# Minibinder edits against a bacterial acyl carrier protein

Target, bacterial acyl carrier protein: MSQSVAERVSRVVCEVLKVKAEAVRPGARFGADLGAESIQSVELVAAFEEEFDLDMDEDEALSVQTVGDAVRYIEDCIRRQHG

Starting binder: LMEEYERVRKRAKKVIDEEEEAVRAGKYTRLEIIQVGKEKIDPLAREFKAFLKRVREALKAQGIKPLPEETQKLLLRVLRWQNRARKAERELRQ

Predicted starting complex, target first:
């Protein structure tokens, strides 16, 4: 059974940022709450693209600030690219 | 350190520009994409990330500064090449 988009996003965030799953809340901000720096923000974008087999716009993807916004953005990308 | 930063950044850009052009020109088979990923791109990514971390550590006393946008996009291009190589490898095994 496949995981939800939210579950897959959370796993990737934990792996890249080295944070605990309980910190990865929908409202958590990658920078301010999870401590992502510029290098890690880029690593997250690349990791999401690989996990979901997506092409994401650089400017849009790097502008996403919270975990919940990332889930919504990725769900939207999946609809556009798998349709 | 700033002179070295520009040299490392320009070298990374030259490599990724050339390899992206080779892909656009249809120059590589799937096996060659995997090989270039392992032999050229993976070392580049490792070296570039390690260098960027050193630069940030050296500038830490001046406060936390984001990487320049152009440097972030360059790193993303390198990491995307790694994704391309890993995808090619998965497809070959499927």

All structures here are models, and the effects on binding are estimates that no experiment has tested.

## Glutamate at 53

With glutamate in place of Lys53, the binder's predicted association with the target improves. This helix 2 position goes from grazing the target's Ile39 to resting against it. The closer fit may help, though no new charge pairing appears. This mutant becomes the parent sequence, the best design so far, on which the next edits are made.

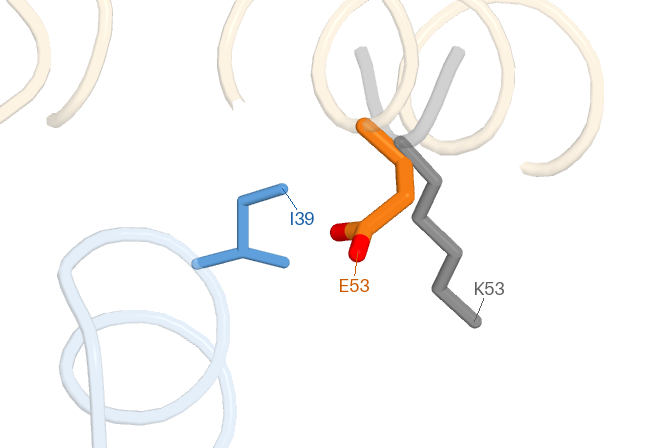
Glutamate in place of Lys53 beside the target's Ile39, with the old side chain gray, the new one orange and target residues blue. These views use one predicted model apiece and draw its polar contacts as dashes; the description keeps to bonds found in a majority of the models.

## Glutamate at 66

Glutamate in place of the binder's Pro66 is predicted to leave binding about as it is. Either loop residue only brushes the target's Ser38, so little is gained or lost. The edit is not kept.

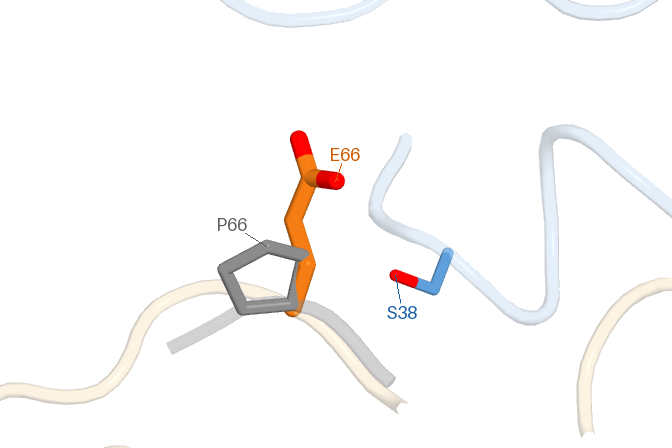
Glutamate in place of Pro66, near the target's Ser38.

## Glutamine at 56, glutamate at 66, tyrosine at 69

Should the binder carry glutamine in place of Arg56, glutamate in place of Pro66 and tyrosine in place of Glu69, its affinity is expected to rise. In helix 2, Arg56 forms a salt bridge with the target's Glu37. Glutamine trades this for hydrogen bonds to Glu37 and to the backbone of Ser38 and Ile39, and also leans on Ile39.

In helix 3, Glu69 lies near the like-charged Asp59 of the target. Tyrosine removes that repulsion, hydrogen-bonds to Asp59 and lies against it and Leu62. The binder's Glu66 still just skims the target's Ser38, and its Glu57 now sits near the similarly negative Glu37. Since Glu66 alone makes little difference, the gain probably comes from Gln56, Tyr69 or both. All three edits enter the parent sequence.

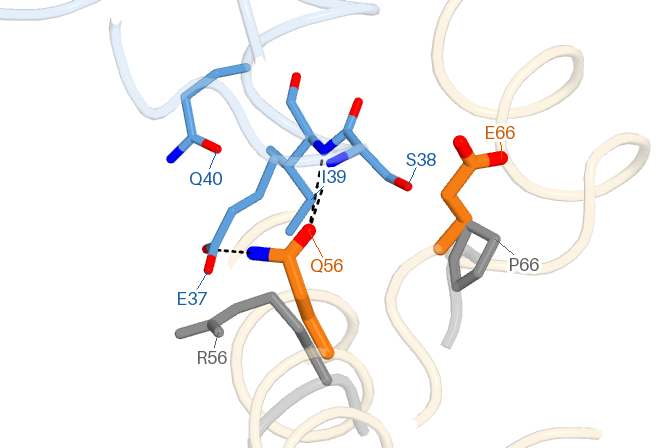
Glutamine in place of Arg56 and glutamate in place of Pro66, with the target's Glu37, Ser38, Ile39 and Gln40.

## Isoleucine at 71

Compared with the parent sequence, the binder with isoleucine in place of Thr71 shows a predicted gain in affinity. Neither side chain at this helix 3 position makes lasting contact with the target, so contacts do not explain the result. The edit is carried forward.

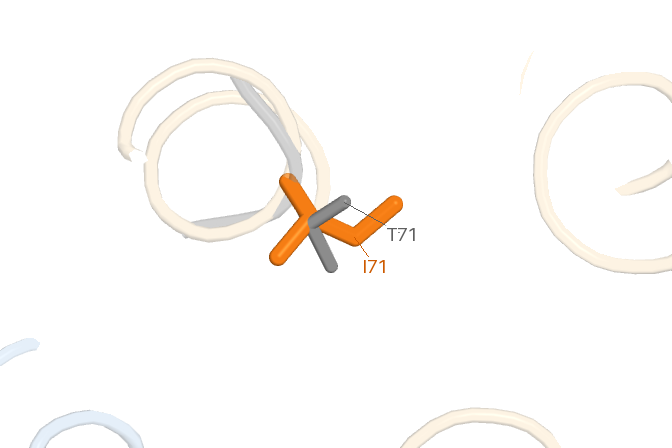
Isoleucine in place of Thr71, with no target residue close enough to draw.

## Isoleucine at 52, leucine at 56, tryptophan at 66

With isoleucine in place of Leu52, leucine in place of Gln56 and tryptophan in place of Glu66, the modeled association deteriorates sharply. The binder's Ile52 and Leu56 both touch the target's Ile39, and Trp66 hardly reaches Ser38. A leucine side chain cannot hydrogen-bond, however, so the links from position 56 to the target's Glu37 and neighboring backbone vanish.

The binder's Leu67 also loses its packing against Ile39, and Gln72 against Ser38, although Glu57 no longer sits near Glu37. The missing hydrogen bonds are a plausible cause, but no edit is tested alone. None is kept.

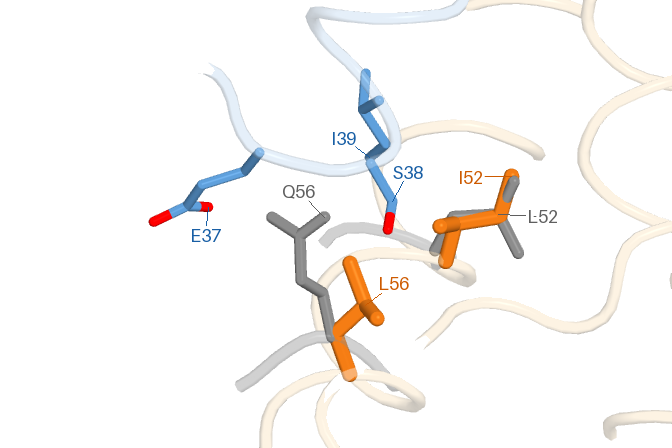
Leucine in place of Gln56 and isoleucine in place of Leu52, with the target's Glu37, Ser38 and Ile39.

## Glutamine at 69, methionine at 76 and 79

Together, glutamine in place of Tyr69 and methionine in place of both Leu76 and Leu79 are predicted to weaken binding. All three lie in the binder's helix 3. Gln69 only grazes the target's Asp59, giving up the hydrogen bond and the contact with Leu62. Met76 loses the target's Ala46, Met79 loses Val42, and the binder's Arg80 fits less closely against Glu49. The ring and the branched leucines may suit this surface better than flexible chains, though their shares cannot be separated. The parent sequence stands.

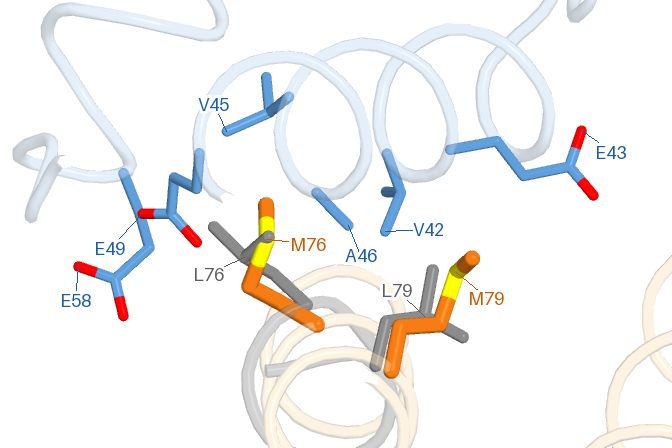
Methionine in place of Leu76 and Leu79, with target residues including Val42, Glu43, Val45 and Ala46.

## Isoleucine at 49, glutamine at 80, aspartate at 83

If the binder takes isoleucine in place of Lys49, glutamine in place of Arg80 and aspartate in place of Asn83, its computed affinity falls. In helix 2, Ile49 cannot keep the salt bridge to the target's Glu43. In helix 3, Gln80 hydrogen-bonds to the target's Glu49 but gives up salt bridges to Glu49 and Glu58 and a hydrogen bond to the Met56 backbone. Asp83 loses the hydrogen bond to the target's Ala46 backbone and brings negative charge near Glu49 and Glu50. Together these changes likely make a poorer match for an acidic surface, and they are dropped.

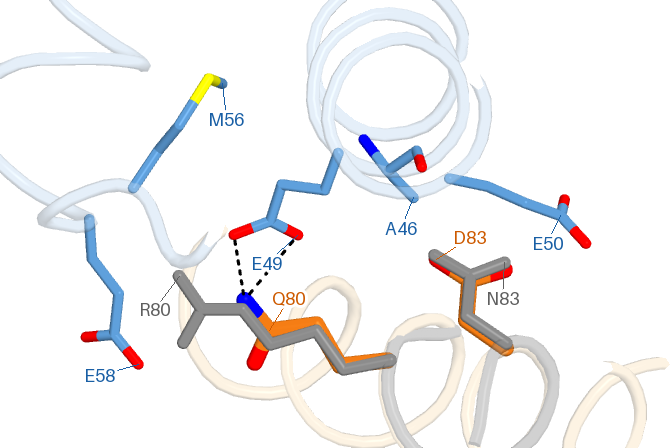
Glutamine in place of Arg80 and aspartate in place of Asn83, with the target's Ala46, Glu49, Glu50, Met56 and Glu58.

## Glutamine at 80

Against the parent sequence, the binder with only glutamine in place of Arg80 shows essentially no change in predicted affinity. The salt bridges again disappear, leaving a hydrogen bond and packing with the target's Glu49. This suggests that the previous mutant's loss involves the binder's Ile49, Asp83 or the combination. Arg80 stays.

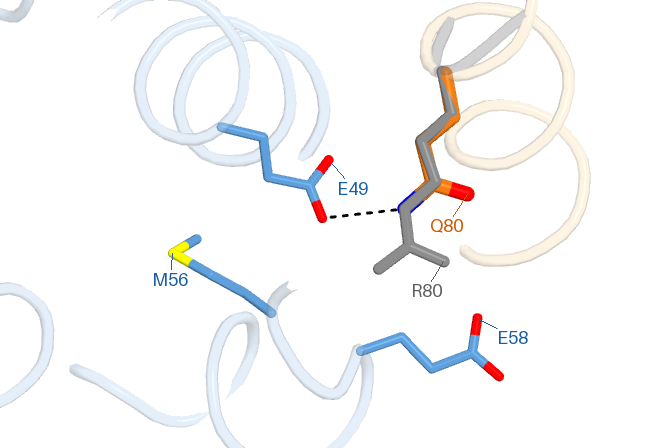
Glutamine in place of Arg80, with the target's Glu49, Met56 and Glu58.

## Methionine at 72

With methionine in place of the binder's Gln72, the association seems to hold in the model. Both helix 3 residues lie against the target's Ser38 and Val42, so reach may matter more here than polarity. The edit is not adopted.

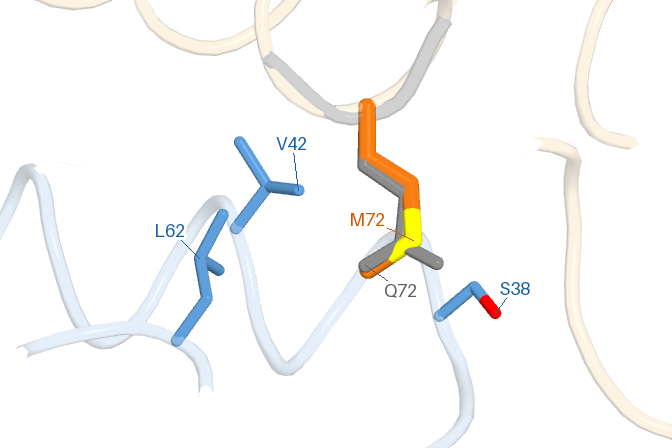
Methionine in place of Gln72, with the target's Ser38, Val42 and Leu62.

## Asparagine at 67, valine at 76, methionine at 80

The predicted effect of asparagine in place of Leu67, valine in place of Leu76 and methionine in place of Arg80 is to weaken binding greatly. The binder's loop residue Leu67 nestles against the target's Ser38 and Ile39, and its backbone hydrogen-bonds to Ser38. Asparagine makes a hydrogen bond to Ser38 but loses the packing. The shorter Val76 gives up the target's Val45 and Ala46 while picking up Leu62, and Met80 touches Glu49 and Met56 without salt bridges.

The binder's Gln56 also loses its hydrogen bonds to the target backbone, and new contacts from its Leu52, Gln72 and Arg77 apparently do not compensate. Because position 80 tolerates glutamine, the lost leucines are the likelier causes. The mutant is set aside.

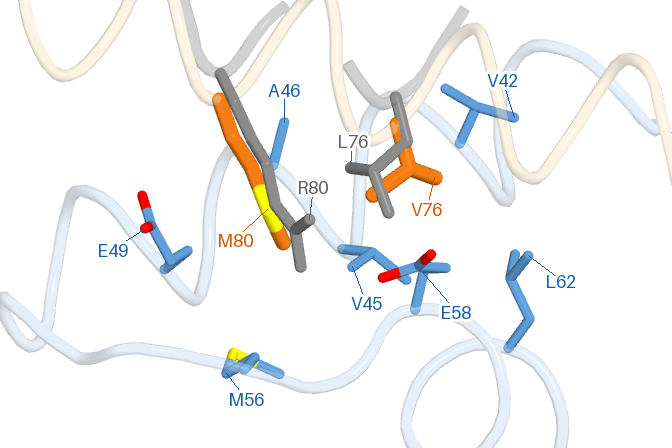
Valine in place of Leu76 and methionine in place of Arg80, with target residues including Val42, Val45, Ala46 and Glu49.

## Glutamine at 75

Should the binder carry glutamine in place of Leu75, its affinity is expected to hold steady. The new helix 3 side chain still meets the target's Ile39 and Val42, which may be why its polarity is tolerated. Leu75 is retained.

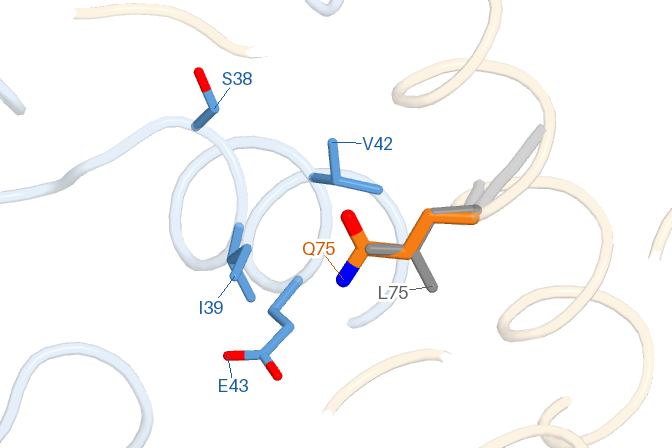
Glutamine in place of Leu75, with the target's Ser38, Ile39, Val42 and Glu43.

## Valine at 16

Relative to the parent sequence, the binder with valine in place of Ile16 shows about the same computed affinity. This is a conservative swap in helix 1, where neither residue steadily touches the target. It is not carried forward.

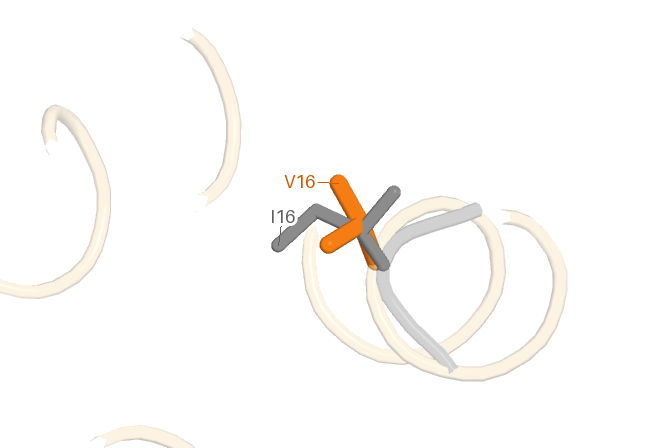
Valine in place of Ile16, with no target residue close enough to draw.

## Leucine at 66, glutamine at 77, leucine at 80

With leucine in place of Glu66, glutamine in place of Arg77 and leucine in place of Arg80, the predicted association holds. The binder's Leu66 stays at the fringe of the target's Ser38, while Gln77 in helix 3 settles against Glu58. Leu80 exchanges the arginine's polar bonds for packing with the target's Ala46 and Glu49.

The binder's Lys49 and Leu76 gain contact with the target's Ile39 and Leu62, respectively, and Asn83 hydrogen-bonds to Glu49. These additions may offset the losses, or the salt bridges may simply contribute little. The parent sequence is unchanged.

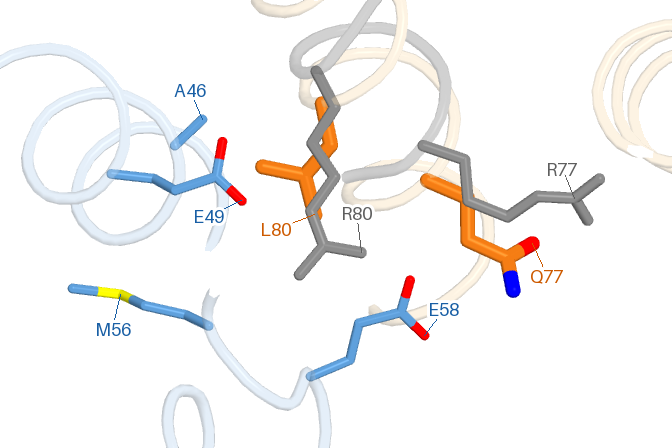
Leucine in place of Arg80 and glutamine in place of Arg77, with the target's Ala46, Glu49, Met56 and Glu58.

## Histidine at 67, leucine at 72, glutamine at 73

Histidine in place of Leu67, leucine in place of Gln72 and glutamine in place of Lys73 are together predicted to weaken binding. The binder's His67 still touches the target's Ile39 but loses both packing and the backbone hydrogen bond with Ser38. Leu72 keeps the glutamine's contacts, whereas Gln73 in helix 3 forfeits the salt bridge to the target's Asp59.

The binder's Tyr69 stops packing against Asp59, and its Gln56 loses the hydrogen bonds to the target backbone. Both mutants that replace Leu67 lose those bonds, hinting that this leucine helps seat the region, though neither isolates it. These edits are discarded.

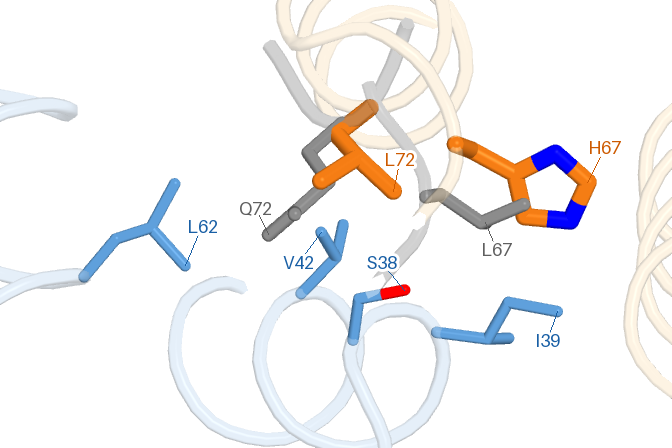
Leucine in place of Gln72 and histidine in place of Leu67, with the target's Ser38, Ile39, Val42 and Leu62.

## Arginine at 65

Given arginine in place of Lys65, the binder is expected to keep about the same affinity. Both loop residues are positive and make only glancing contact with the target's Ser38. Lys65 stays.

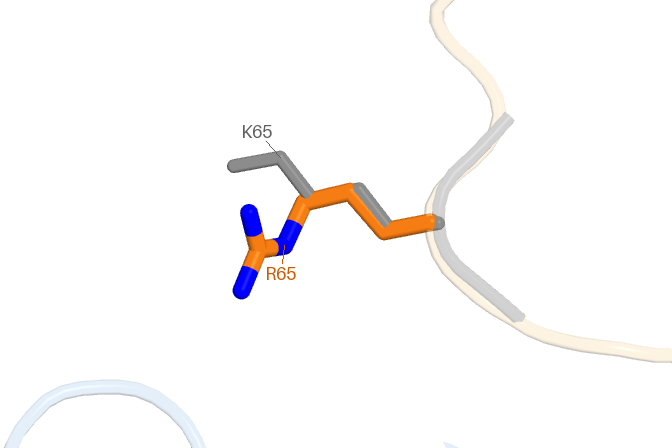
Arginine in place of Lys65, with no target residue close enough to draw.

## Arginine at 49

Next to the parent sequence, the binder with arginine in place of Lys49 shows no clear change in predicted affinity. Arginine preserves the salt bridge to the target's Glu43 and adds contact with Ile39, without evident benefit. The edit is not kept.

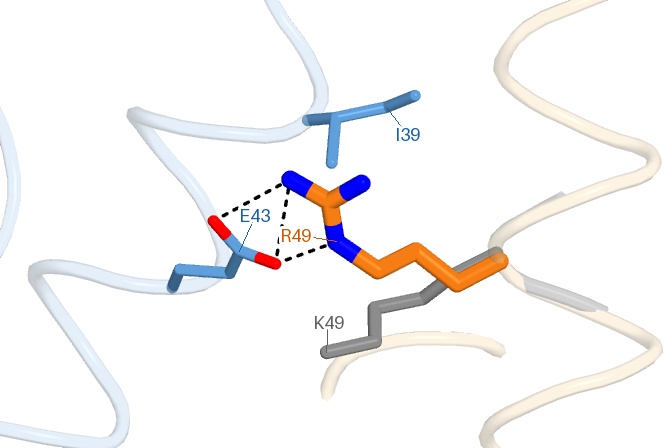
Arginine in place of Lys49, with the target's Ile39 and Glu43.

## The final design

The best design carries glutamate in place of Lys53, glutamine in place of Arg56, glutamate in place of Pro66, tyrosine in place of Glu69 and isoleucine in place of Thr71. It is predicted to bind far better than the starting binder, with a confidently modeled interface.

Final binder: LMEEYERVRKRAKKVIDEEEEAVRAGKYTRLEIIQVGKEKIDPLAREFKAFLERVQEALKAQGIKELPYEIQKLLLRVLRWQNRARKAERELRQ

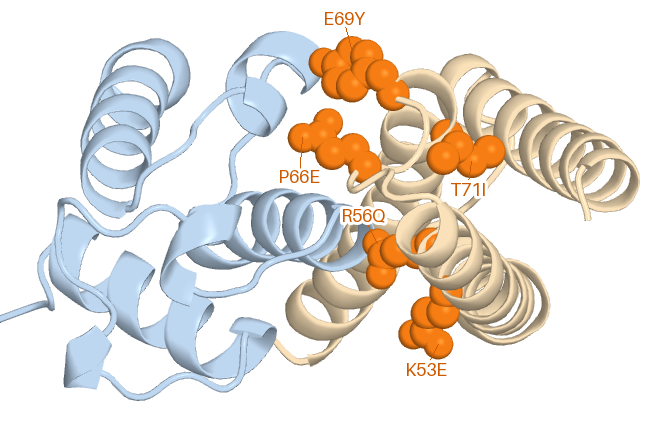
The whole final complex, with the target pale blue, the binder pale orange and side chains that differ from the start as orange spheres.

## What this target wants from a binder

The predictions favor covering the target's nonpolar Ile39, Val42, Val45 and Ala46 with leucines at binder positions 52, 67, 76 and 79. Positions 72 and 75 share this patch but accept polar or nonpolar chains of similar reach. At its edges, the favored design uses Gln56 to hydrogen-bond with the target's Glu37 and the backbone of Ser38 and Ile39, and Tyr69 to meet Asp59 and Leu62. Glu53 and Ile71 each improve predicted binding, the latter without steady target contact.

Around the patch, the binder's Lys49, Lys60, Lys73, Arg86, Lys87 and Arg90 pair with the target's acidic residues. Position 49 accepts arginine too, and position 80 does not need its charge. The predictions, here drawn from combined edits, argue against replacing Leu67 or Leu76, removing the hydrogen bonds of Gln56, or placing an acidic residue at binder position 83 beside the target's Glu49 and Glu50.